The target is the protein component of ribonuclease P from Zooshikella.

Target sequence: MRQVFPKRFRLLTSADYRCVFDQCSIRVPHKFLLMLASPSKSEQSRLGVIVSKKIAKKAVQRNRIKRLFRESYRLTHNQLPALDIVILARPGLTELENEQIFGLLRQSWQRLNKRAATQKYL

Starting nanobody (VHH), numbered sequentially rather than by an antibody scheme: QVQLVESGGGLVQAGGSLRLSCAASGSILKGGEMGWYRQAPGKQRELVAAIFVFIEEYYADSVKGRFTLSRDNAKNTVYLQMNSLKPEDTAVYYCNVILDEEYWGQGTQVTVSS

Predicted structure:
Amino acid sequence: MRQVFPKRFRLLTSADYRCVFDQCSIRVPHKFLLMLASPSKSEQSRLGVIVSKKIAKKAVQRNRIKRLFRESYRLTHNQLPALDIVILARPGLTELENEQIFGLLRQSWQRLNKRAATQKYL
Amino acid sequence: QVQLVESGGGLVQAGGSLRLSCAASGSILKGGEMGWYRQAPGKQRELVAAIFVFIEEYYADSVKGRFTLSRDNAKNTVYLQMNSLKPEDTAVYYCNVILDEEYWGQGTQVTVSS
Repeated sequence: MRQVFPKRFRLLTSADYRCVFDQCSIRVPHKFLLMLASPSKSEQSRLGVIVSKKIAKKAVQRNRIKRLFRESYRLTHNQLPALDIVILARPGLTELENEQIFGLLRQSWQRLNKRAATQKYL
Repeated sequence: QVQLVESGGGLVQAGGSLRLSCAASGSILKGGEMGWYRQAPGKQRELVAAIFVFIEEYYADSVKGRFTLSRDNAKNTVYLQMNSLKPEDTAVYYCNVILDEEYWGQGTQVTVSS
């Protein structure tokens, strides 16, 4: 099965990630993950993912989480405004089942959309 | 409920140093993302430095090498050591902590005269 995550939807460089951190207009926290977002320079959203070795020591675990993040984005990206988005894994995320992680991501995307529409940072 | 109180701001000449403190009450800083933001008059708030849980400290390019972020978990306090200050560092500096929600301090003014 072809992975549907072409380069136009990805943050590709450290500079891309740095721009999100620097401007970080929207933050959507959760116990097991954090979404950071800033306005994109392109006409569509882009995704970056961070799963550090401190969160998941085995590469297979890091790749599992990254795949779930990217899959969830693929299903939602048409409904997102033009934001550059970074998802950061937090401790405990790898202990959840795939369905639980996918559910958390759906809830977080909904919160991201709501905050982007209102532009509230309180 | 978490309350954040910044201190340590003031007026300093270019080249000088200041140490900002952010004392948290009502919660523990460990396990959360924390950082310092600044906002100059007429500009948007920008990230200065941050500690993200289980990743390395992050510094904006404009302050890298001059500013140092640290924390004292026993005192529930985060510090920003600012060296070699420049007039363009003049801003209100805000402490930010991200736990289950996002928390902000009231801000402390830093003014760097030329």

All structures and binding outcomes described here are computed predictions, and none has been measured.

## Variant 1: F52→S/Y58→W

Both substitutions fall in the binder's CDR2. F52 rests against target F21 and L36, while Y58 lies against target R18 and F21 and hydrogen-bonds to D22 and the R18 backbone. The pair is computed to be strongly unfavorable, so the starting design remains the running best.

No reliable binding pose emerges. Serine gives up a hydrophobic ring and tryptophan lacks tyrosine's hydroxyl, so either could be responsible.

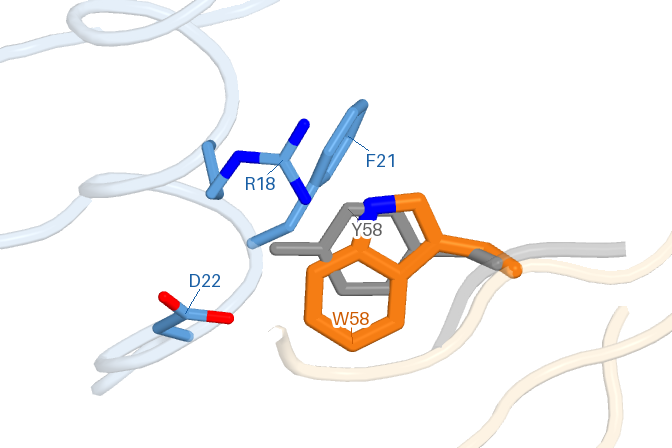
Y58→W is overlaid on the earlier design's pose, with the old side chain gray, the new one orange and target R18, F21 and D22 blue. These views use one predicted model apiece and draw its polar contacts as dashes; the text goes by what most predictions agree on, which may be fewer bonds.

## Variant 2: L99→Y

L99, in the binder's CDR3, hydrogen-bonds through its backbone to target R90. Tyrosine here is expected to hurt badly.

The variant cannot be placed on the target with confidence. Tyrosine has the same backbone groups, so the old contact does not explain the result, though a larger ring might disturb the loop.

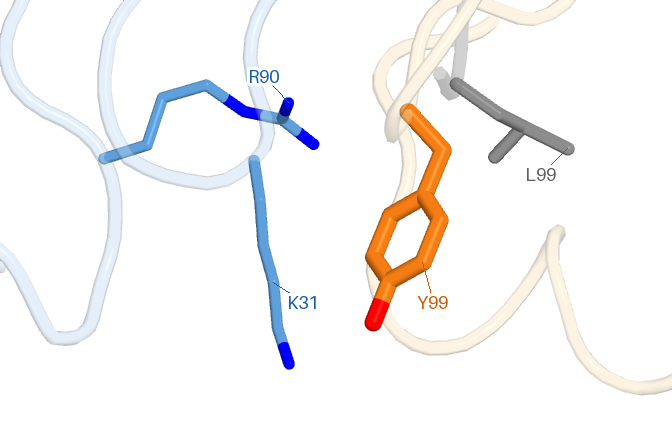
L99→Y is shown with target K31 and R90.

## Variant 3: Y58→R

Binder Y58, which touches target R18, F21 and D22, now changes alone. The calculation is essentially indifferent, and the running best keeps tyrosine.

Arginine still lies against target R18 and F21 and forms a salt bridge with D22. Elsewhere, binder E101 gains a salt bridge to target R111 and binder F54 loses its backbone hydrogen bond to target S52, among other shifts. Arginine's long stem and charged tip plausibly stand in for the ring and hydroxyl.

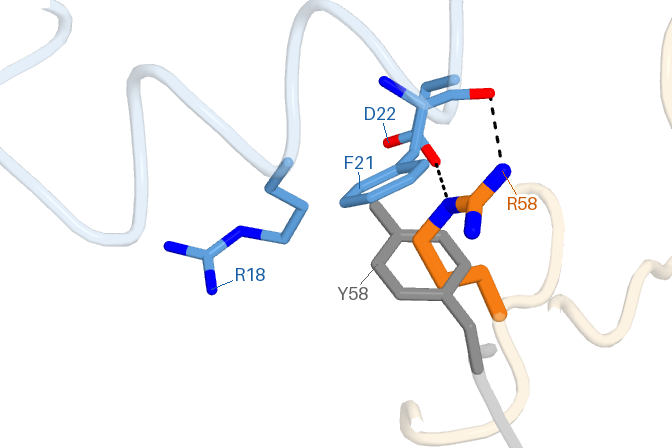
Y58→R is shown with target R18, F21 and D22.

## Variant 4: I55→V/Y58→W

The binder's I55, in CDR2, only grazes target I50, S52 and L88. It is shortened to valine while tryptophan replaces Y58 beside target R18, F21 and D22. The calculation heavily disfavors the combination.

There is no dependable pose to inspect. Tryptophan is shared with variant 1, which makes it a suspect, but neither variant isolates it.

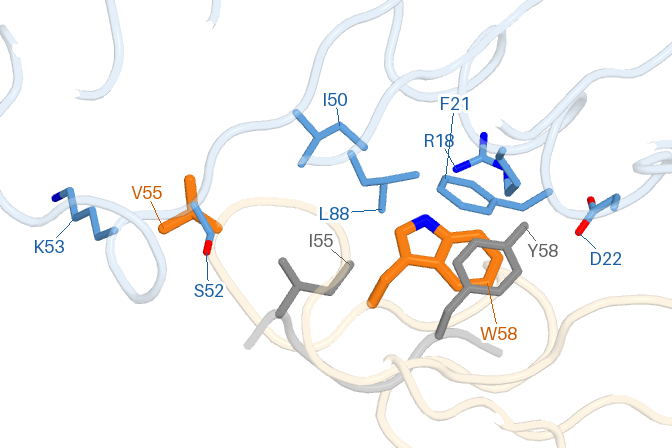
I55→V/Y58→W is shown with target residues including R18, F21, D22, I50 and L88.

## Variant 5: F52→E

Glutamate replaces the binder ring that meets target F21 and L36. This is computed to be highly unfavorable.

The prediction settles on no convincing complex. A likely reason is that these nonpolar target residues lose a hydrophobic partner and offer a carboxylate nothing in return for shedding its water.

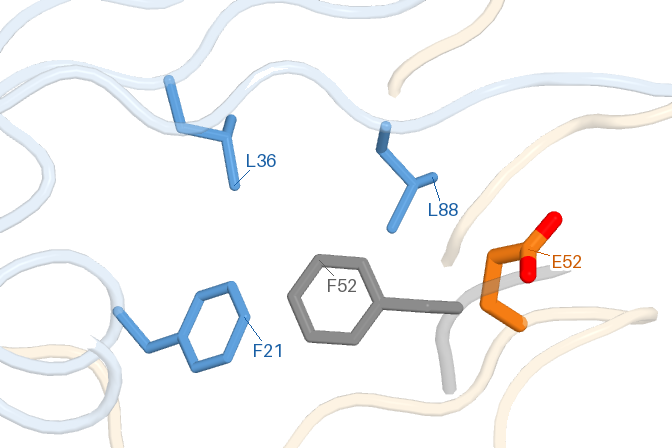
F52→E is overlaid on the earlier design's pose beside target F21, L36 and L88.

## Variant 6: E33→T/F52→G

E33, in the binder's CDR1, touches target L34 and forms a salt bridge with R90, while binder F52 covers target F21 and L36. Shrinking both is expected to hurt severely.

The binding pose becomes uncertain. Threonine cannot supply the charge and glycine cannot supply the packing, although their separate costs are unknown.

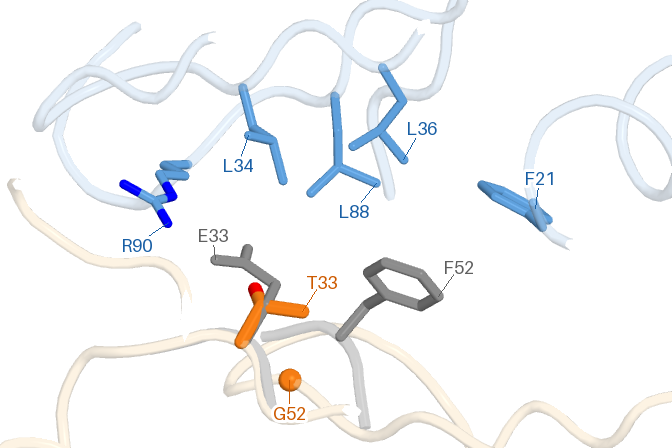
E33→T/F52→G is overlaid on the earlier design's pose with target F21, L34, L36, L88 and R90.

## Variant 7: F54→G

The ring of binder F54, in CDR2, contacts target K54, I55 and P91, and its backbone hydrogen-bonds to target S52. Glycine is strongly favored by the calculation, and this variant becomes the running best.

G54 keeps the backbone hydrogen bond and gives up the side-chain packing, so the contacts alone do not explain the gain. The ring may have crowded this part of the target, or glycine may let the loop turn with less strain. A side chain can touch the target and still be a liability.

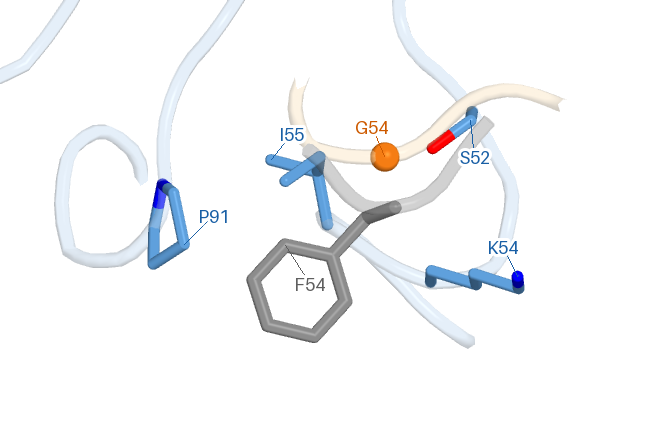
F54→G is shown with target S52, K54, I55 and P91.

## Variant 8: E33→S/Y58→R

With G54 carried forward, serine replaces binder E33, the partner of target L34 and R90, and arginine replaces Y58 beside target R18, F21 and D22. The result is computed to be far less favorable than the running best.

Binder S33 has no salt bridge and only brushes target L34. Binder R58 pairs with target D22 but also brings its positive charge close to R18, and binder I98 loses its backbone hydrogen bond to target R90. Since Y58→R was neutral earlier, suspicion falls on E33→S, though the background has changed and repulsion may contribute.

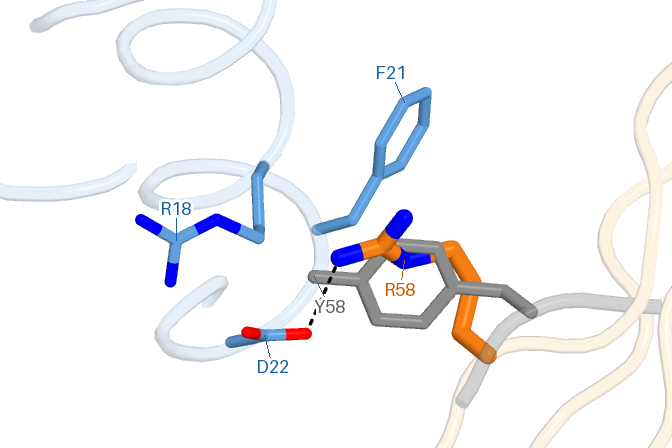
Y58→R is shown beside target R18, F21 and D22.

## Variant 9: I98→L/E102→Y

In the binder's CDR3, I98 nestles against target R27, P29 and L34, with a backbone hydrogen bond to R90. Binder E102 lies along target R27 and forms salt bridges with it and R115. The calculation strongly disfavors this double substitution.

No trustworthy pose is found. Tyrosine removes a charge suited to the arginines, and leucine's different branching may fit less well, but the effects cannot be separated.

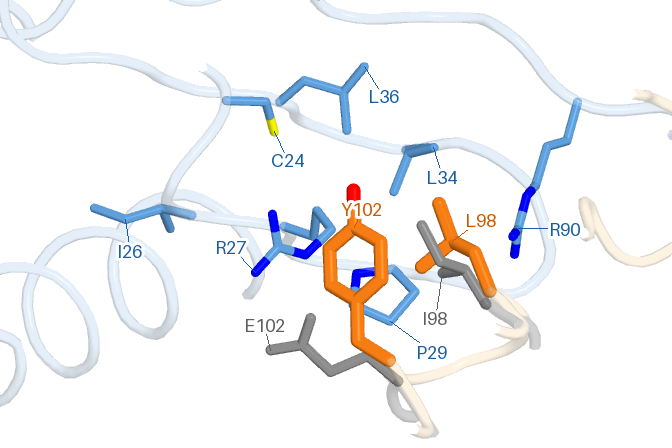
I98→L/E102→Y is overlaid on the earlier design's pose with target residues including R27, P29, L34 and R90.

## Variant 10: E33→Q

Glutamine keeps roughly the shape of binder E33, which touches target L34 and pairs with R90, but carries no charge. It is expected to hurt greatly.

The complex is no longer predicted with confidence. Because size hardly changes, this is good evidence that position 33 needs its negative charge, a reading consistent with the serine and threonine variants.

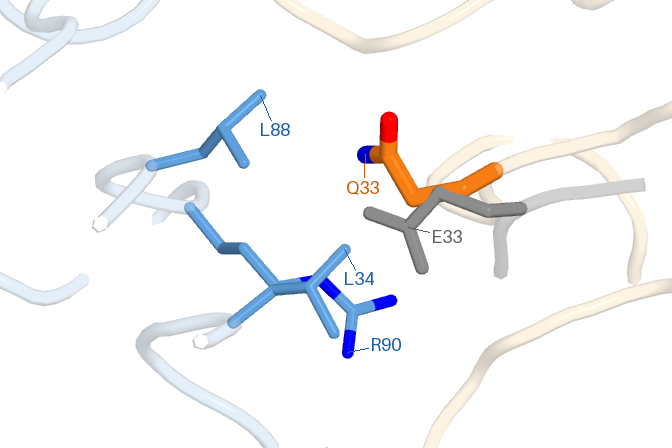
E33→Q is shown with target L34, L88 and R90.

## Variant 11: M34→V/E102→D

Binder M34, in CDR1, makes no consistent contact with the target, while E102 pairs with target R27 and R115. Together the substitutions are computed to be favorable, and both enter the running best.

V34 likewise has no consistent target contact, and D102 keeps the packing and salt bridge with target R27 but no longer pairs with R115. In the binder's framework, Y37 and R45 gain contact with target C24, while W104 leaves target R27. Binder Y58 gains packing against target D22 and loses its hydrogen bond to the R18 backbone. The nanobody seems to settle a little differently, which either substitution could cause.

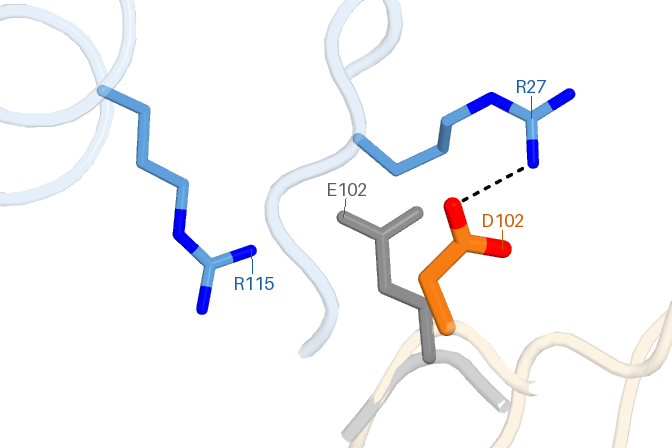
E102→D is shown with target R27 and R115.

## Variant 12: F52→S

In the running best, binder F52 sits among target F21, L36 and L88. Serine, now tried alone, is sharply disfavored by the calculation.

Again there is no reliable pose. Serine is uncharged, so the simplest explanation covering serine, glycine and glutamate is loss of the large hydrophobic ring.

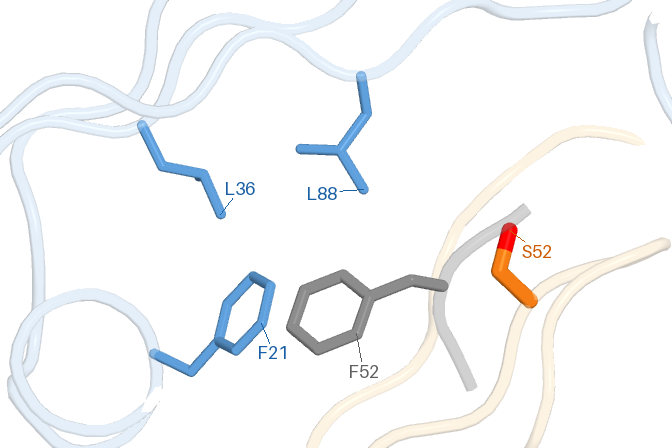
F52→S is overlaid on the earlier design's pose with target F21, L36 and L88.

## Variant 13: G54→D/Y58→L

Binder G54 offers only its backbone hydrogen bond to target S52, while Y58 lies against target R18, F21 and D22 and hydrogen-bonds to D22. The pair is expected to hurt, and is not kept.

D54 touches target I50, S52 and I55 and hydrogen-bonds to S52. L58 retains only target F21, which binder L47 no longer touches. The new contacts at 54 may fail to repay the losses at 58, or a side chain at 54 may itself be costly.

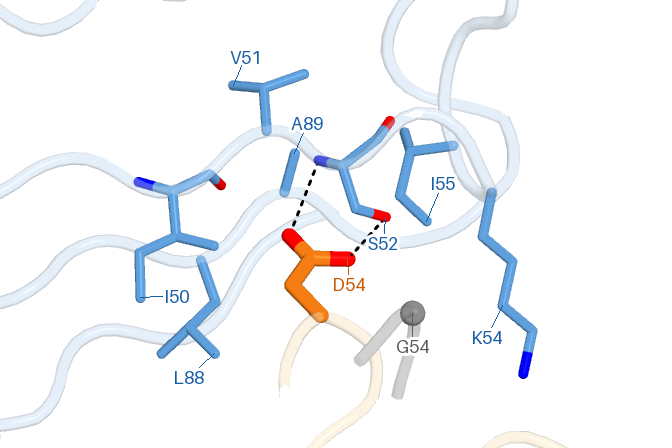
G54→D is shown with target residues including I50, S52, K54 and I55.

## Variant 14: D100→M/D102→R

Two acidic residues of the binder's CDR3 change: D100, which just skims target P29, and D102, which pairs with target R27. This is computed to be very unfavorable.

The variant has no well-defined placement. Arginine at 102 would face another arginine, making repulsion a plausible cause, although D100→M may also matter.

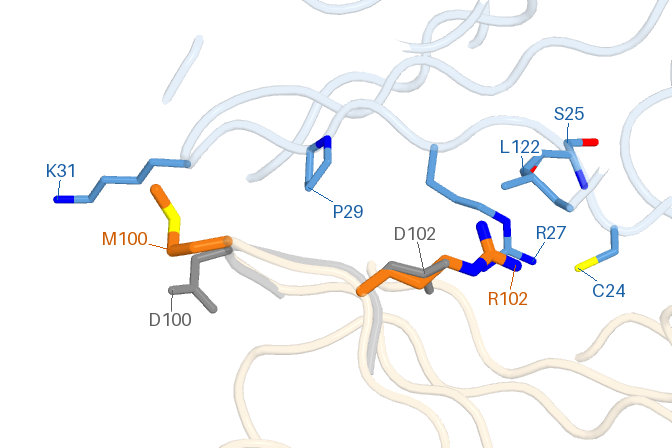
D100→M/D102→R is overlaid on the earlier design's pose with target residues including C24, R27, P29 and K31.

## Variant 15: G54→F

The original phenylalanine returns in place of binder G54, whose backbone bonds to target S52. The calculation disfavors it by a wide margin.

The ring makes only glancing contact with target K54, and the backbone hydrogen bond is gone. Binder W104 regains target R27, but binder F52 loses target L36 and binder Y58 loses its packing against target D22. Together with variant 7, this suggests that bulk at 54 interferes with the seating of CDR2.

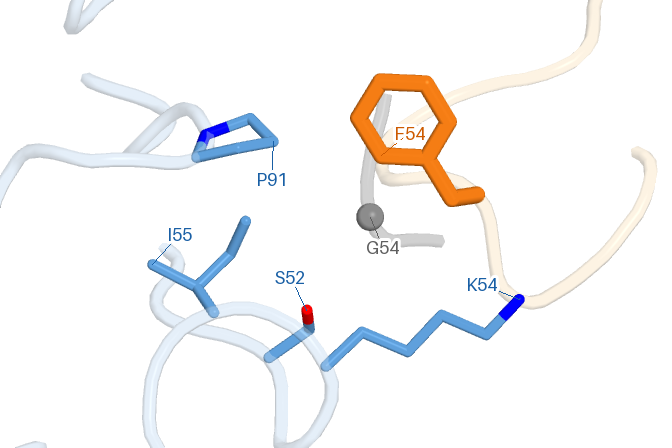
G54→F is shown with target S52, K54, I55 and P91.

## Variant 16: Y58→F/N96→W

Binder Y58 hydrogen-bonds to target D22 while touching R18 and F21, and N96, in CDR3, hydrogen-bonds to target R27. Replacing both is expected to hurt a great deal.

F58 preserves the ring's packing and W96 leans on target R27, but neither keeps its hydrogen bond. Binder Y37 and R45 also lose target C24, and binder L47 loses target F21. The missing polar bonds, or displacement by the bulky tryptophan, could account for the result.

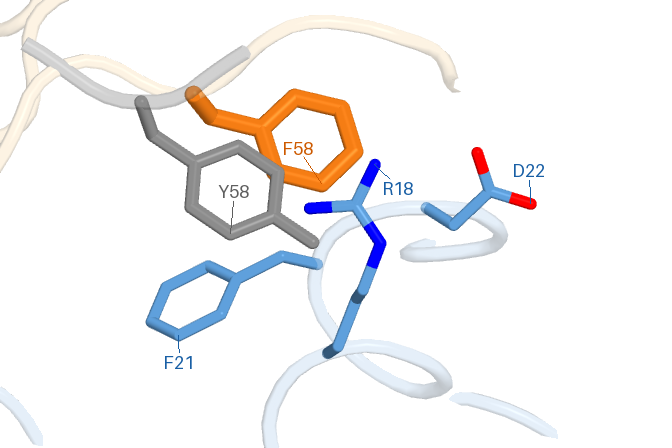
Y58→F is shown with target R18, F21 and D22.

## Variant 17: L99→Y/D102→R

Binder L99 bonds through its backbone to target R90, and binder D102 forms a salt bridge with target R27. The combination is computed to be strongly unfavorable, leaving the running best unchanged.

No credible pose results. L99→Y was already damaging alone in the starting design, so this variant says little about the separate cost of reversing the charge at 102.

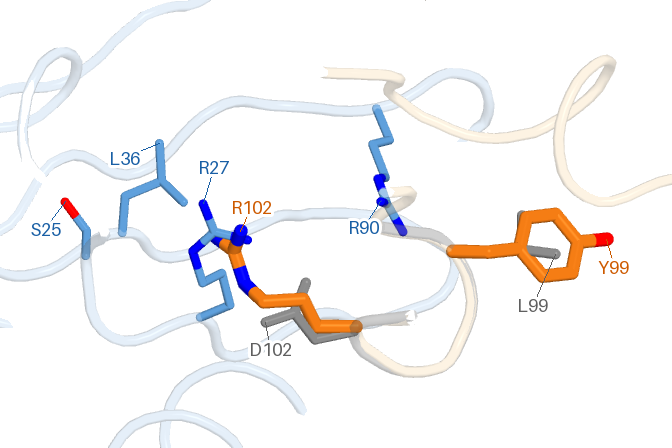
L99→Y/D102→R is overlaid on the earlier design's pose with target S25, R27, L36 and R90.

## What the target wants from a binder

The best design overall carries M34→V/F54→G/E102→D and is computed to be far more favorable than the start, with a confidently predicted interface.

Final sequence: QVQLVESGGGLVQAGGSLRLSCAASGSILKGGEVGWYRQAPGKQRELVAAIFVGIEEYYADSVKGRFTLSRDNAKNTVYLQMNSLKPEDTAVYYCNVILDEDYWGQGTQVTVSS

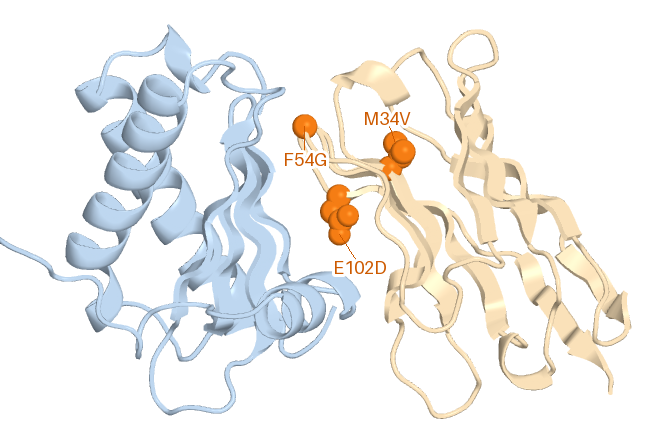
The final complex is shown with the target pale blue, the binder pale orange and the side chains that differ from the start as orange spheres.

The predictions favor a hydrophobic center bordered by acidic residues that meet the target's arginines. At the center, binder F52 supplies a large nonpolar ring for target F21, L36 and L88. Beside it, a negative charge at binder position 33 pairs with target R90, and even glutamine is a poor replacement. Position 102 appears to want an acid facing target R27, with aspartate favored when introduced together with V34. Binder D61 and E101 also pair with target R18 and R115, respectively, though neither was varied.

In CDR2, the clearest predicted gain comes from glycine at 54, which keeps a backbone bond to target S52 without adding bulk. Position 58 seems best served by a side chain that both lies against target F21 and makes a polar bond to D22, as tyrosine does and as arginine did in the starting background. In CDR3, the favored design retains N96 against target R27, I98 against target R27, P29 and L34, and backbone bonds from I98 and L99 to target R90. Framework residues Y37, R45, L47 and W104, all untested, extend the interface across target F21, D22, C24 and R27.

The predictions argue against small or charged residues at binder position 52, neutralizing 33, phenylalanine at 54 and tyrosine at 99. Tryptophan at 58 or 96, leucine or phenylalanine at 58, leucine at 98, and arginine or tyrosine at 102 also warrant caution, although the evidence against them comes only from paired substitutions.